A binder for Prp, the ribosomal-processing cysteine protease of Agathobacter, has to cover a mostly helical surface where valine, alanine, leucine and methionine lie among glutamates and an arginine. The chemical problem is to shield the nonpolar groups from water while leaving the charged ones either solvated or paired.

The target sequence is: MIQISIDNDAITIDGHSEDAPHGQSVPCEAVTVLVNTYIASLAEYKEPKYELWSGHFAIKLDLIKYLEGTILTRAFKAGLEMVAQAYPEYISMI

The starting design, a 67-residue minibinder, is: DPASFFRDFREEFRRSSGDRRRFVRPAAEAFRQIARAAREDGLDDDDDIRALIRELVQQILEILRDR

All structures and binding outcomes here are computed, and none was measured in an experiment.

The binder meets the target mainly through its second and third helices. On helix 2, F31 sits among target T37, S41, L72, A75 and F76. Helix 3 lays I49, I53 and V57 along the target stretch from R74 to M82. Binder R39, D46, R50 and R67 form salt bridges with target E68, R74, E81 and E29, respectively. Each variant is made from the best design so far and compared with it.

The first variant combines I34F in helix 2 with L64N in helix 3, and computed binding goes down. The phenylalanine rests against target I71, which the isoleucine only grazed. However, where L64 covered target V26, E29 and A30, the asparagine keeps only V26, and binder R65 loses its hydrogen bond to target Y87. A polar amide may suit this largely nonpolar patch poorly, although either substitution could be responsible.

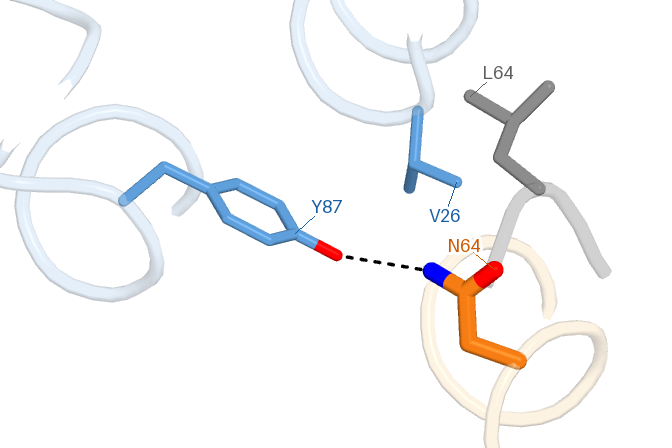
L64N is shown near target V26 and Y87, with the old binder laid onto the new pose, the old side chain gray, the new one orange and target residues blue. Dashes in these pictures mark polar contacts in a single prediction; a bond that most other predictions lack is treated as absent in the text.

With R39W in helix 2 and L61E in helix 3, computed binding drops sharply. Binder R39 had touched target L67 and paired with E68, while binder L61 lay against target Y87. The variant has no reliably predicted position on the target, so its contacts cannot be read. Losing a salt bridge and putting a charge in place of a nonpolar contact are both plausible costs.

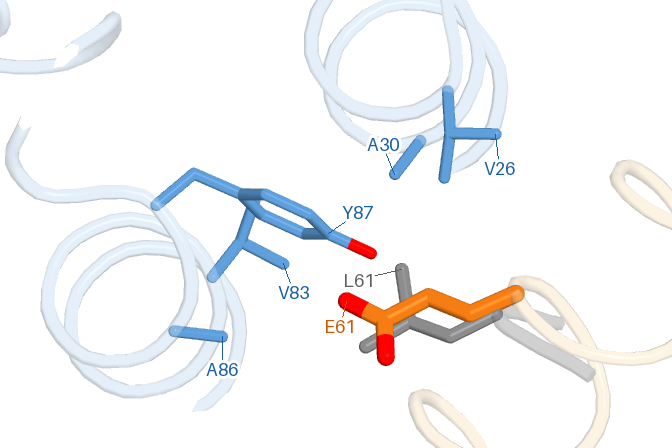
L61E is shown with target V26, A30, V83, A86 and Y87.

Making F31R and R32K together in helix 2 sends computed binding far down. The phenylalanine had occupied the site around target L72 and F76, and binder R32 had hydrogen-bonded to the backbone of target A40. Again no dependable binding geometry emerges. Lysine preserves a positive charge, so exchanging an aromatic ring for arginine is the more drastic chemistry, but this pair cannot establish the cause.

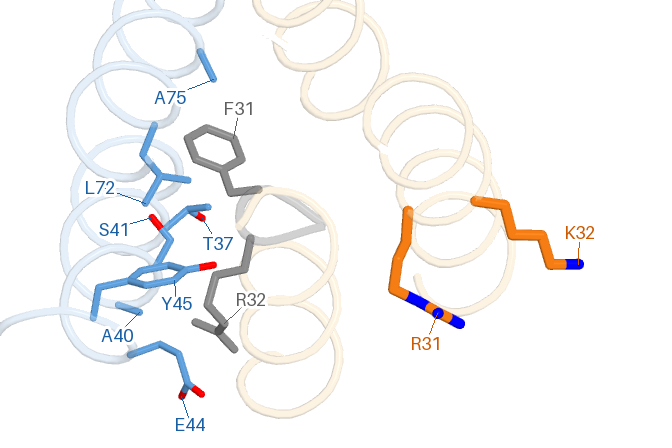
F31R and R32K are shown with the variant laid onto the earlier design's pose, near target T37, S41, E44, Y45 and L72.

A35L, in helix 2, leaves computed binding about the same. The alanine touched target E68 and L72, whereas the longer leucine reaches Y45, E68 and I71. Binder R32 gains a salt bridge to target E44, but binder A28 loses target A40 and S41, and binder F31 loses target A75. These gains and losses may cancel, and the starting design is retained.

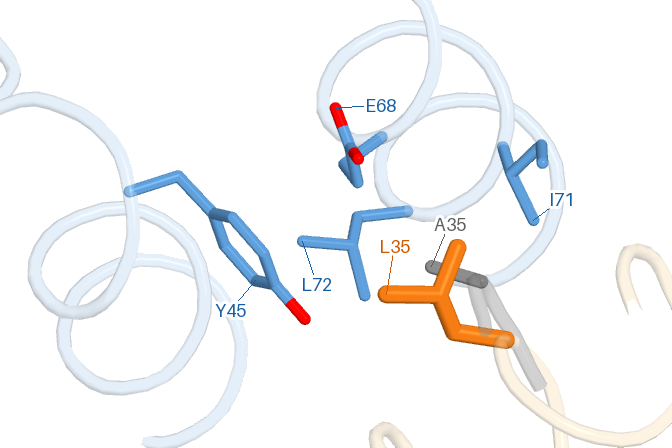
A35L is shown among target Y45, E68, I71 and L72.

F31S lowers computed binding greatly. Serine only brushes target T37, S41 and L72, and it does not reach A75 or F76 as the ring did. Since this is a single substitution, the loss can be assigned to position 31. A small polar side chain probably leaves the nonpolar pocket unfilled.

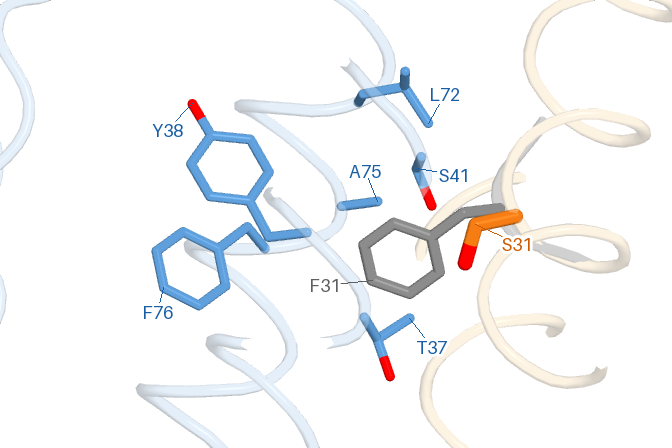
F31S is shown with target T37, Y38, S41, L72, A75 and F76.

When F31R is made alone, computed binding falls steeply. The ring's packing against target L72, A75 and F76 gives way to a complex too uncertain to interpret. Arginine is large, so size alone appears insufficient, presumably because burying its charge is costly. This substitution is enough to account for a loss like that seen with F31R and R32K together.

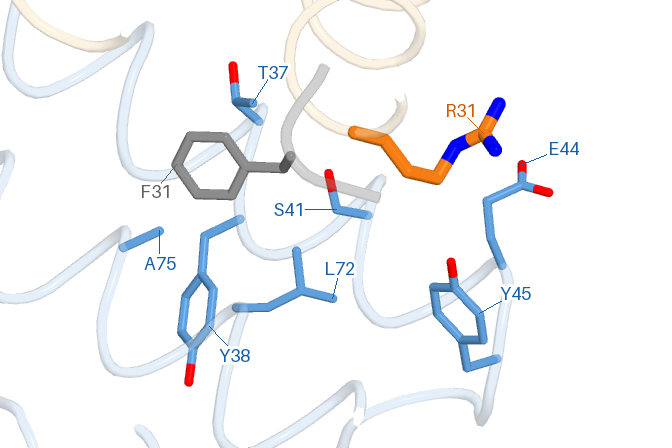
F31R is shown with target T37, Y38, S41, E44, Y45, L72 and A75.

The pairing of R39F in helix 2 with R50A in helix 3 brings a large fall in computed binding. F39 still touches target L67 but cannot form the salt bridge to E68. A50 gives up both the arginine's salt bridge to target E81 and its packing against A78 and M82. Binder D44 also loses its backbone hydrogen bond to target R74. With contacts lost along both helices, neither substitution can be singled out.

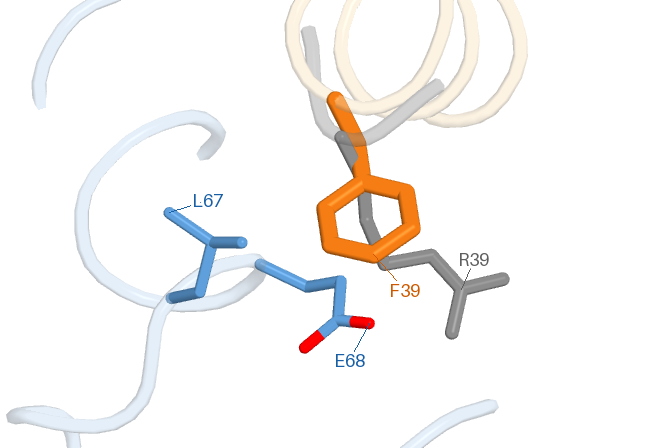
R39F is shown beside target L67 and E68.

F23Y in helix 2 and L64F in helix 3 together reduce computed binding. The tyrosine does not maintain the contact that F23 made with target V33, perhaps because its hydroxyl prefers water. F64 keeps target V26 and E29 but exchanges A30 for V33. Either added polarity at 23 or altered shape at 64 could explain the decline.

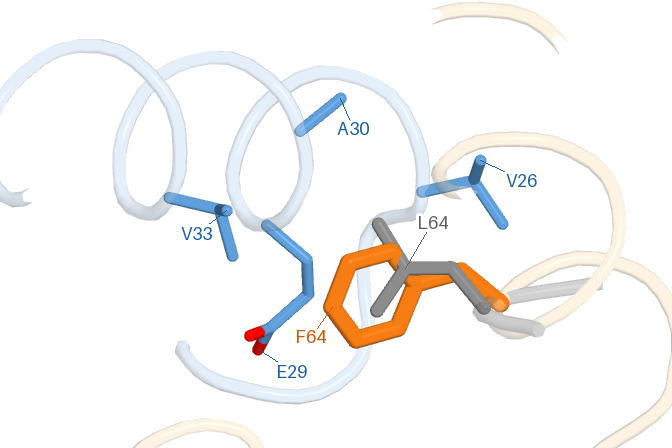
L64F is shown with target V26, E29, A30 and V33.

Combining R20V with A35L, both in helix 2, raises computed binding. R20 lay against target T32 and V33, and the valine lies against E29 and V33. L35 again reaches target Y45, E68 and I71, and binder R32 again pairs with target E44. Because A35L alone made little difference, the gain points to R20V, by itself or in concert with the leucine. A compact nonpolar group may suit the surface near target V33 better than a long, charged one. Both substitutions are carried forward.

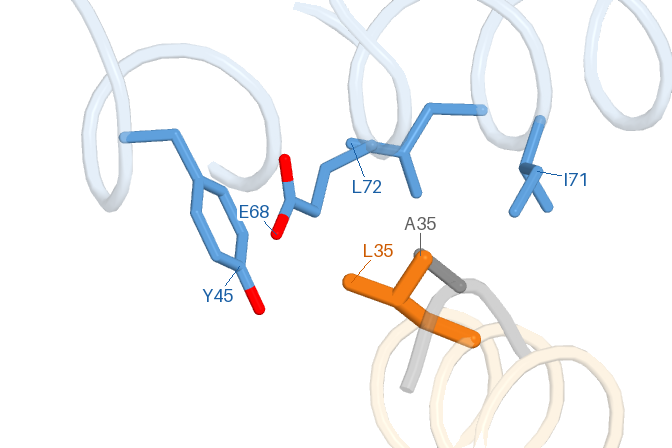
A35L, here made with R20V, is shown with target Y45, E68, I71 and L72.

On this background, F23L makes computed binding go up. Leucine contacts target V33 just as phenylalanine did, and binder F31 regains target A75. The local contacts do not explain the gain, though a smaller side chain that is still nonpolar may let helix 2 settle more comfortably. L23 joins the best design so far.

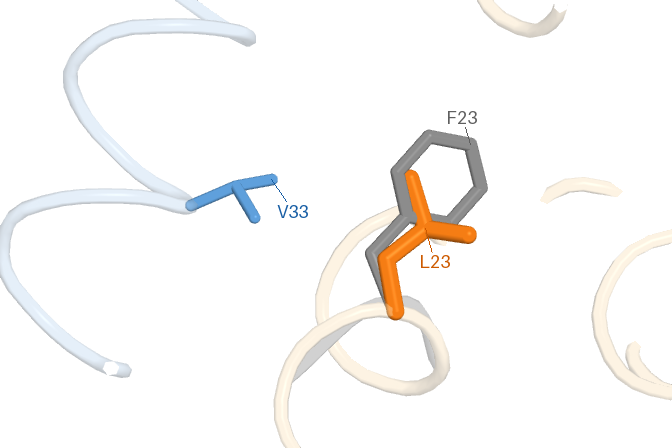
F23L is shown next to target V33.

With F31M, computed binding is essentially unchanged. Methionine keeps the ring's contacts with target L72 and A75 while giving up T37 and S41. Set beside the serine and arginine results, this suggests that the pocket needs nonpolar bulk, which need not be aromatic. F31 stays.

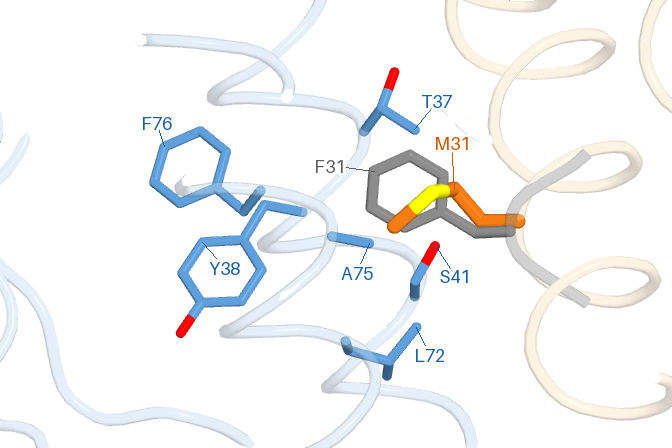
F31M is shown with target T37, Y38, S41, L72, A75 and F76.

A variant carrying D1S at the amino terminus and R39L in helix 2 shows higher computed binding. Position 1 has no persistent target contact before or after. At position 39, the salt bridge to target E68 is replaced by packing against target L67 and I71. Covering these aliphatic side chains may be worth more than the ion pair, although D1S, which removes a negative charge, could also contribute. Both substitutions are kept.

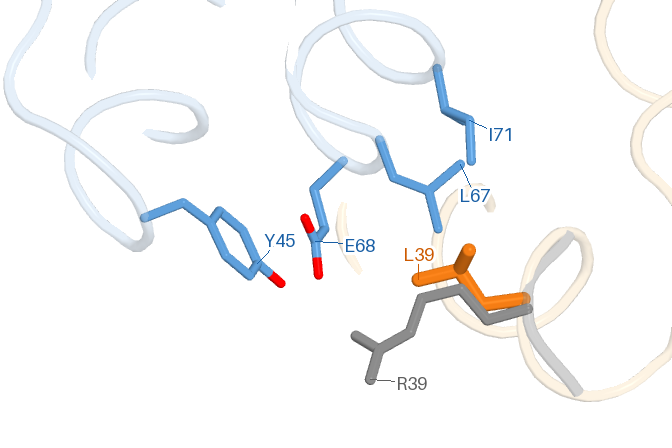
R39L is shown with target Y45, L67, E68 and I71.

R32V in helix 2, together with I60V in helix 3, takes computed binding down. V32 cannot replace the arginine's salt bridge to target E44 and only skims Y45. At position 60 the contact shifts from target A30 to V33, while binder I53 loses target A75. The missing ion pair is a plausible cause, but the effects of shortening the two side chains are not separated.

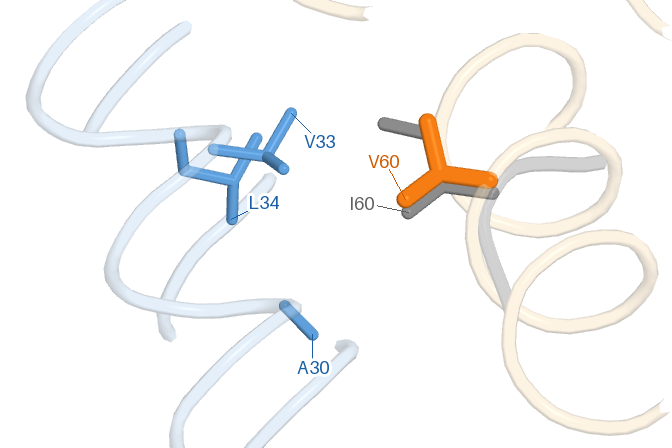
I60V is shown with target A30, V33 and L34.

After A30S in the binder's helix 2, computed binding holds about level. Neither alanine nor serine makes a lasting contact with the target. Binder I34 and L35 pick up target A75 and L72, respectively, without a clear benefit, so the alanine is retained.

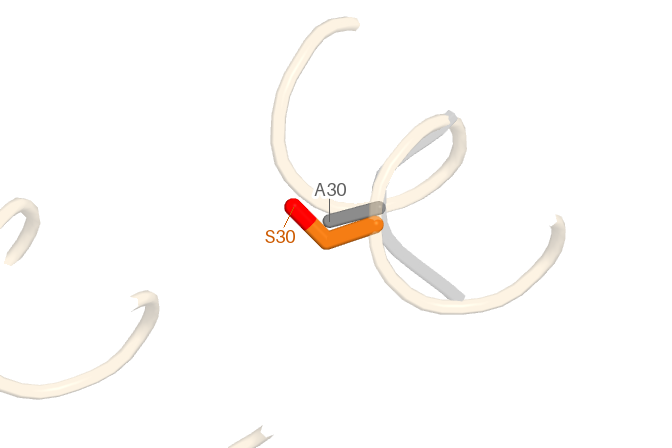
A30S is shown on the binder, with no target residue close enough to be drawn.

P26A, also in helix 2, makes little difference to computed binding. Neither residue engages the target, although binder V24 gains a contact with target V33. Alanine generally suits a helix better than proline, but any such advantage is not evident here, and P26 remains.

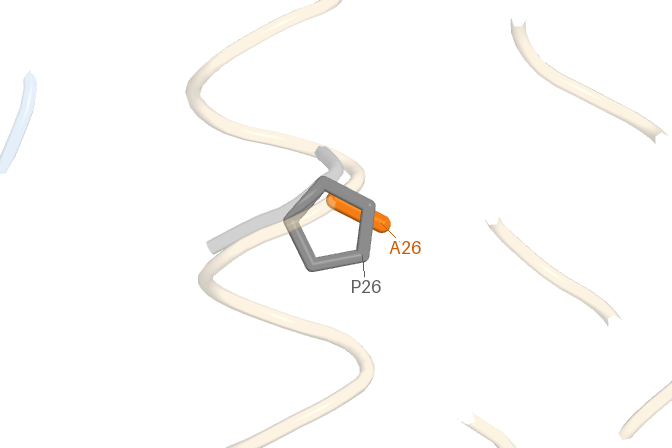
P26A is shown on the binder, with no target residue near enough to appear.

Introducing R22G in helix 2 and D45A in the following loop lowers computed binding. Position 22 has no steady target contact in either form, and position 45 only grazes target R74 in both, so the contacts do not explain the result. Glycine may destabilize the helix, or removing the aspartate may weaken a longer-range attraction to target R74.

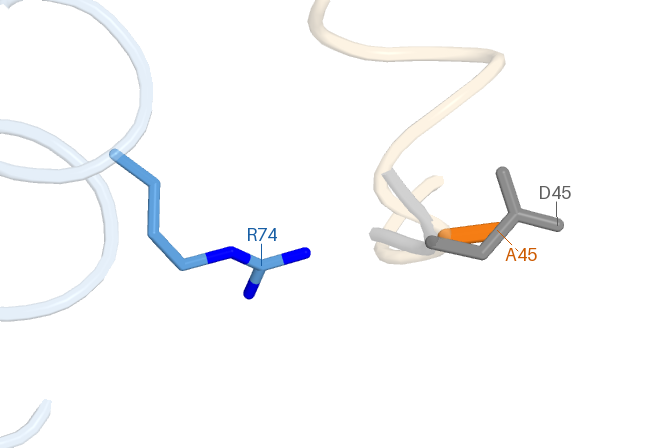
D45A is shown near target R74.

A27S, in helix 2, leaves computed binding much as it was. Serine lies against target T37 as alanine did, and binder I34 gains target A75. The site appears to accept a small hydroxyl group without rewarding it, and the substitution is not kept.

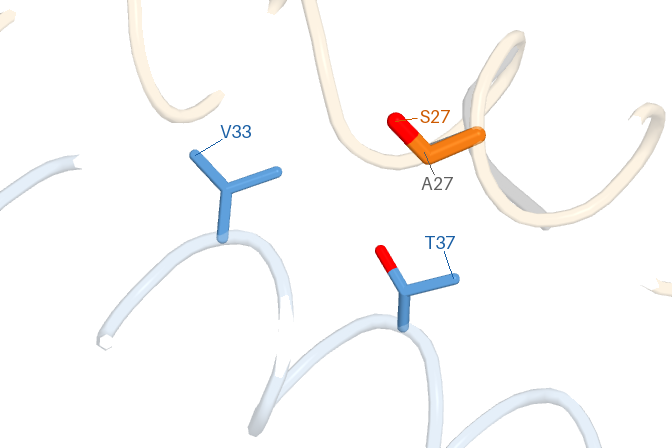
A27S is shown with target V33 and T37.

The best design overall carries D1S, R20V, F23L, A35L and R39L. Its computed binding is far above that of the starting design, and its interface is predicted with confidence.

Its sequence is: SPASFFRDFREEFRRSSGDVRRLVRPAAEAFRQILRAALEDGLDDDDDIRALIRELVQQILEILRDR

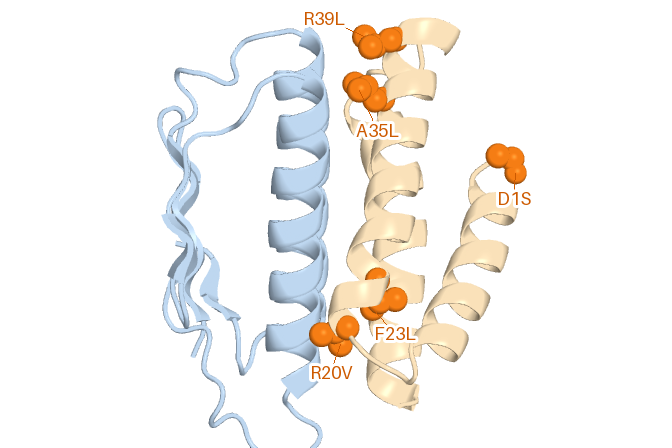
The whole final complex is shown with the target pale blue, the binder pale orange and the side chains that differ from the start as orange spheres.

For this target, the predictions favor a bulky nonpolar side chain at binder position 31, seated against target L72 and A75, with phenylalanine and methionine serving about equally. Around it they favor aliphatic residues along helix 2: valine at 20 near target E29, leucine at 23 on target V33, and leucine at 39 on target L67 and I71, though L39 was tested only alongside D1S. Position 35 accepts alanine or leucine, and position 27 accepts alanine or serine.

In the modelled interface, binder I49, I53 and V57 cover the target from R74 to M82, while binder I60, L61 and L64 extend the nonpolar face toward target V26, A30 and Y87. Binder R32, D46, R50 and R67 supply complementary charges for target E44, R74, E81 and E29, although none of these ion pairs was tested alone. The predictions argue most clearly against serine or arginine at 31. Less directly, from paired substitutions, they discourage polar residues at 23, 61 and 64, aromatic rings at 39 and 64, and removal of the arginines at 32 and 50.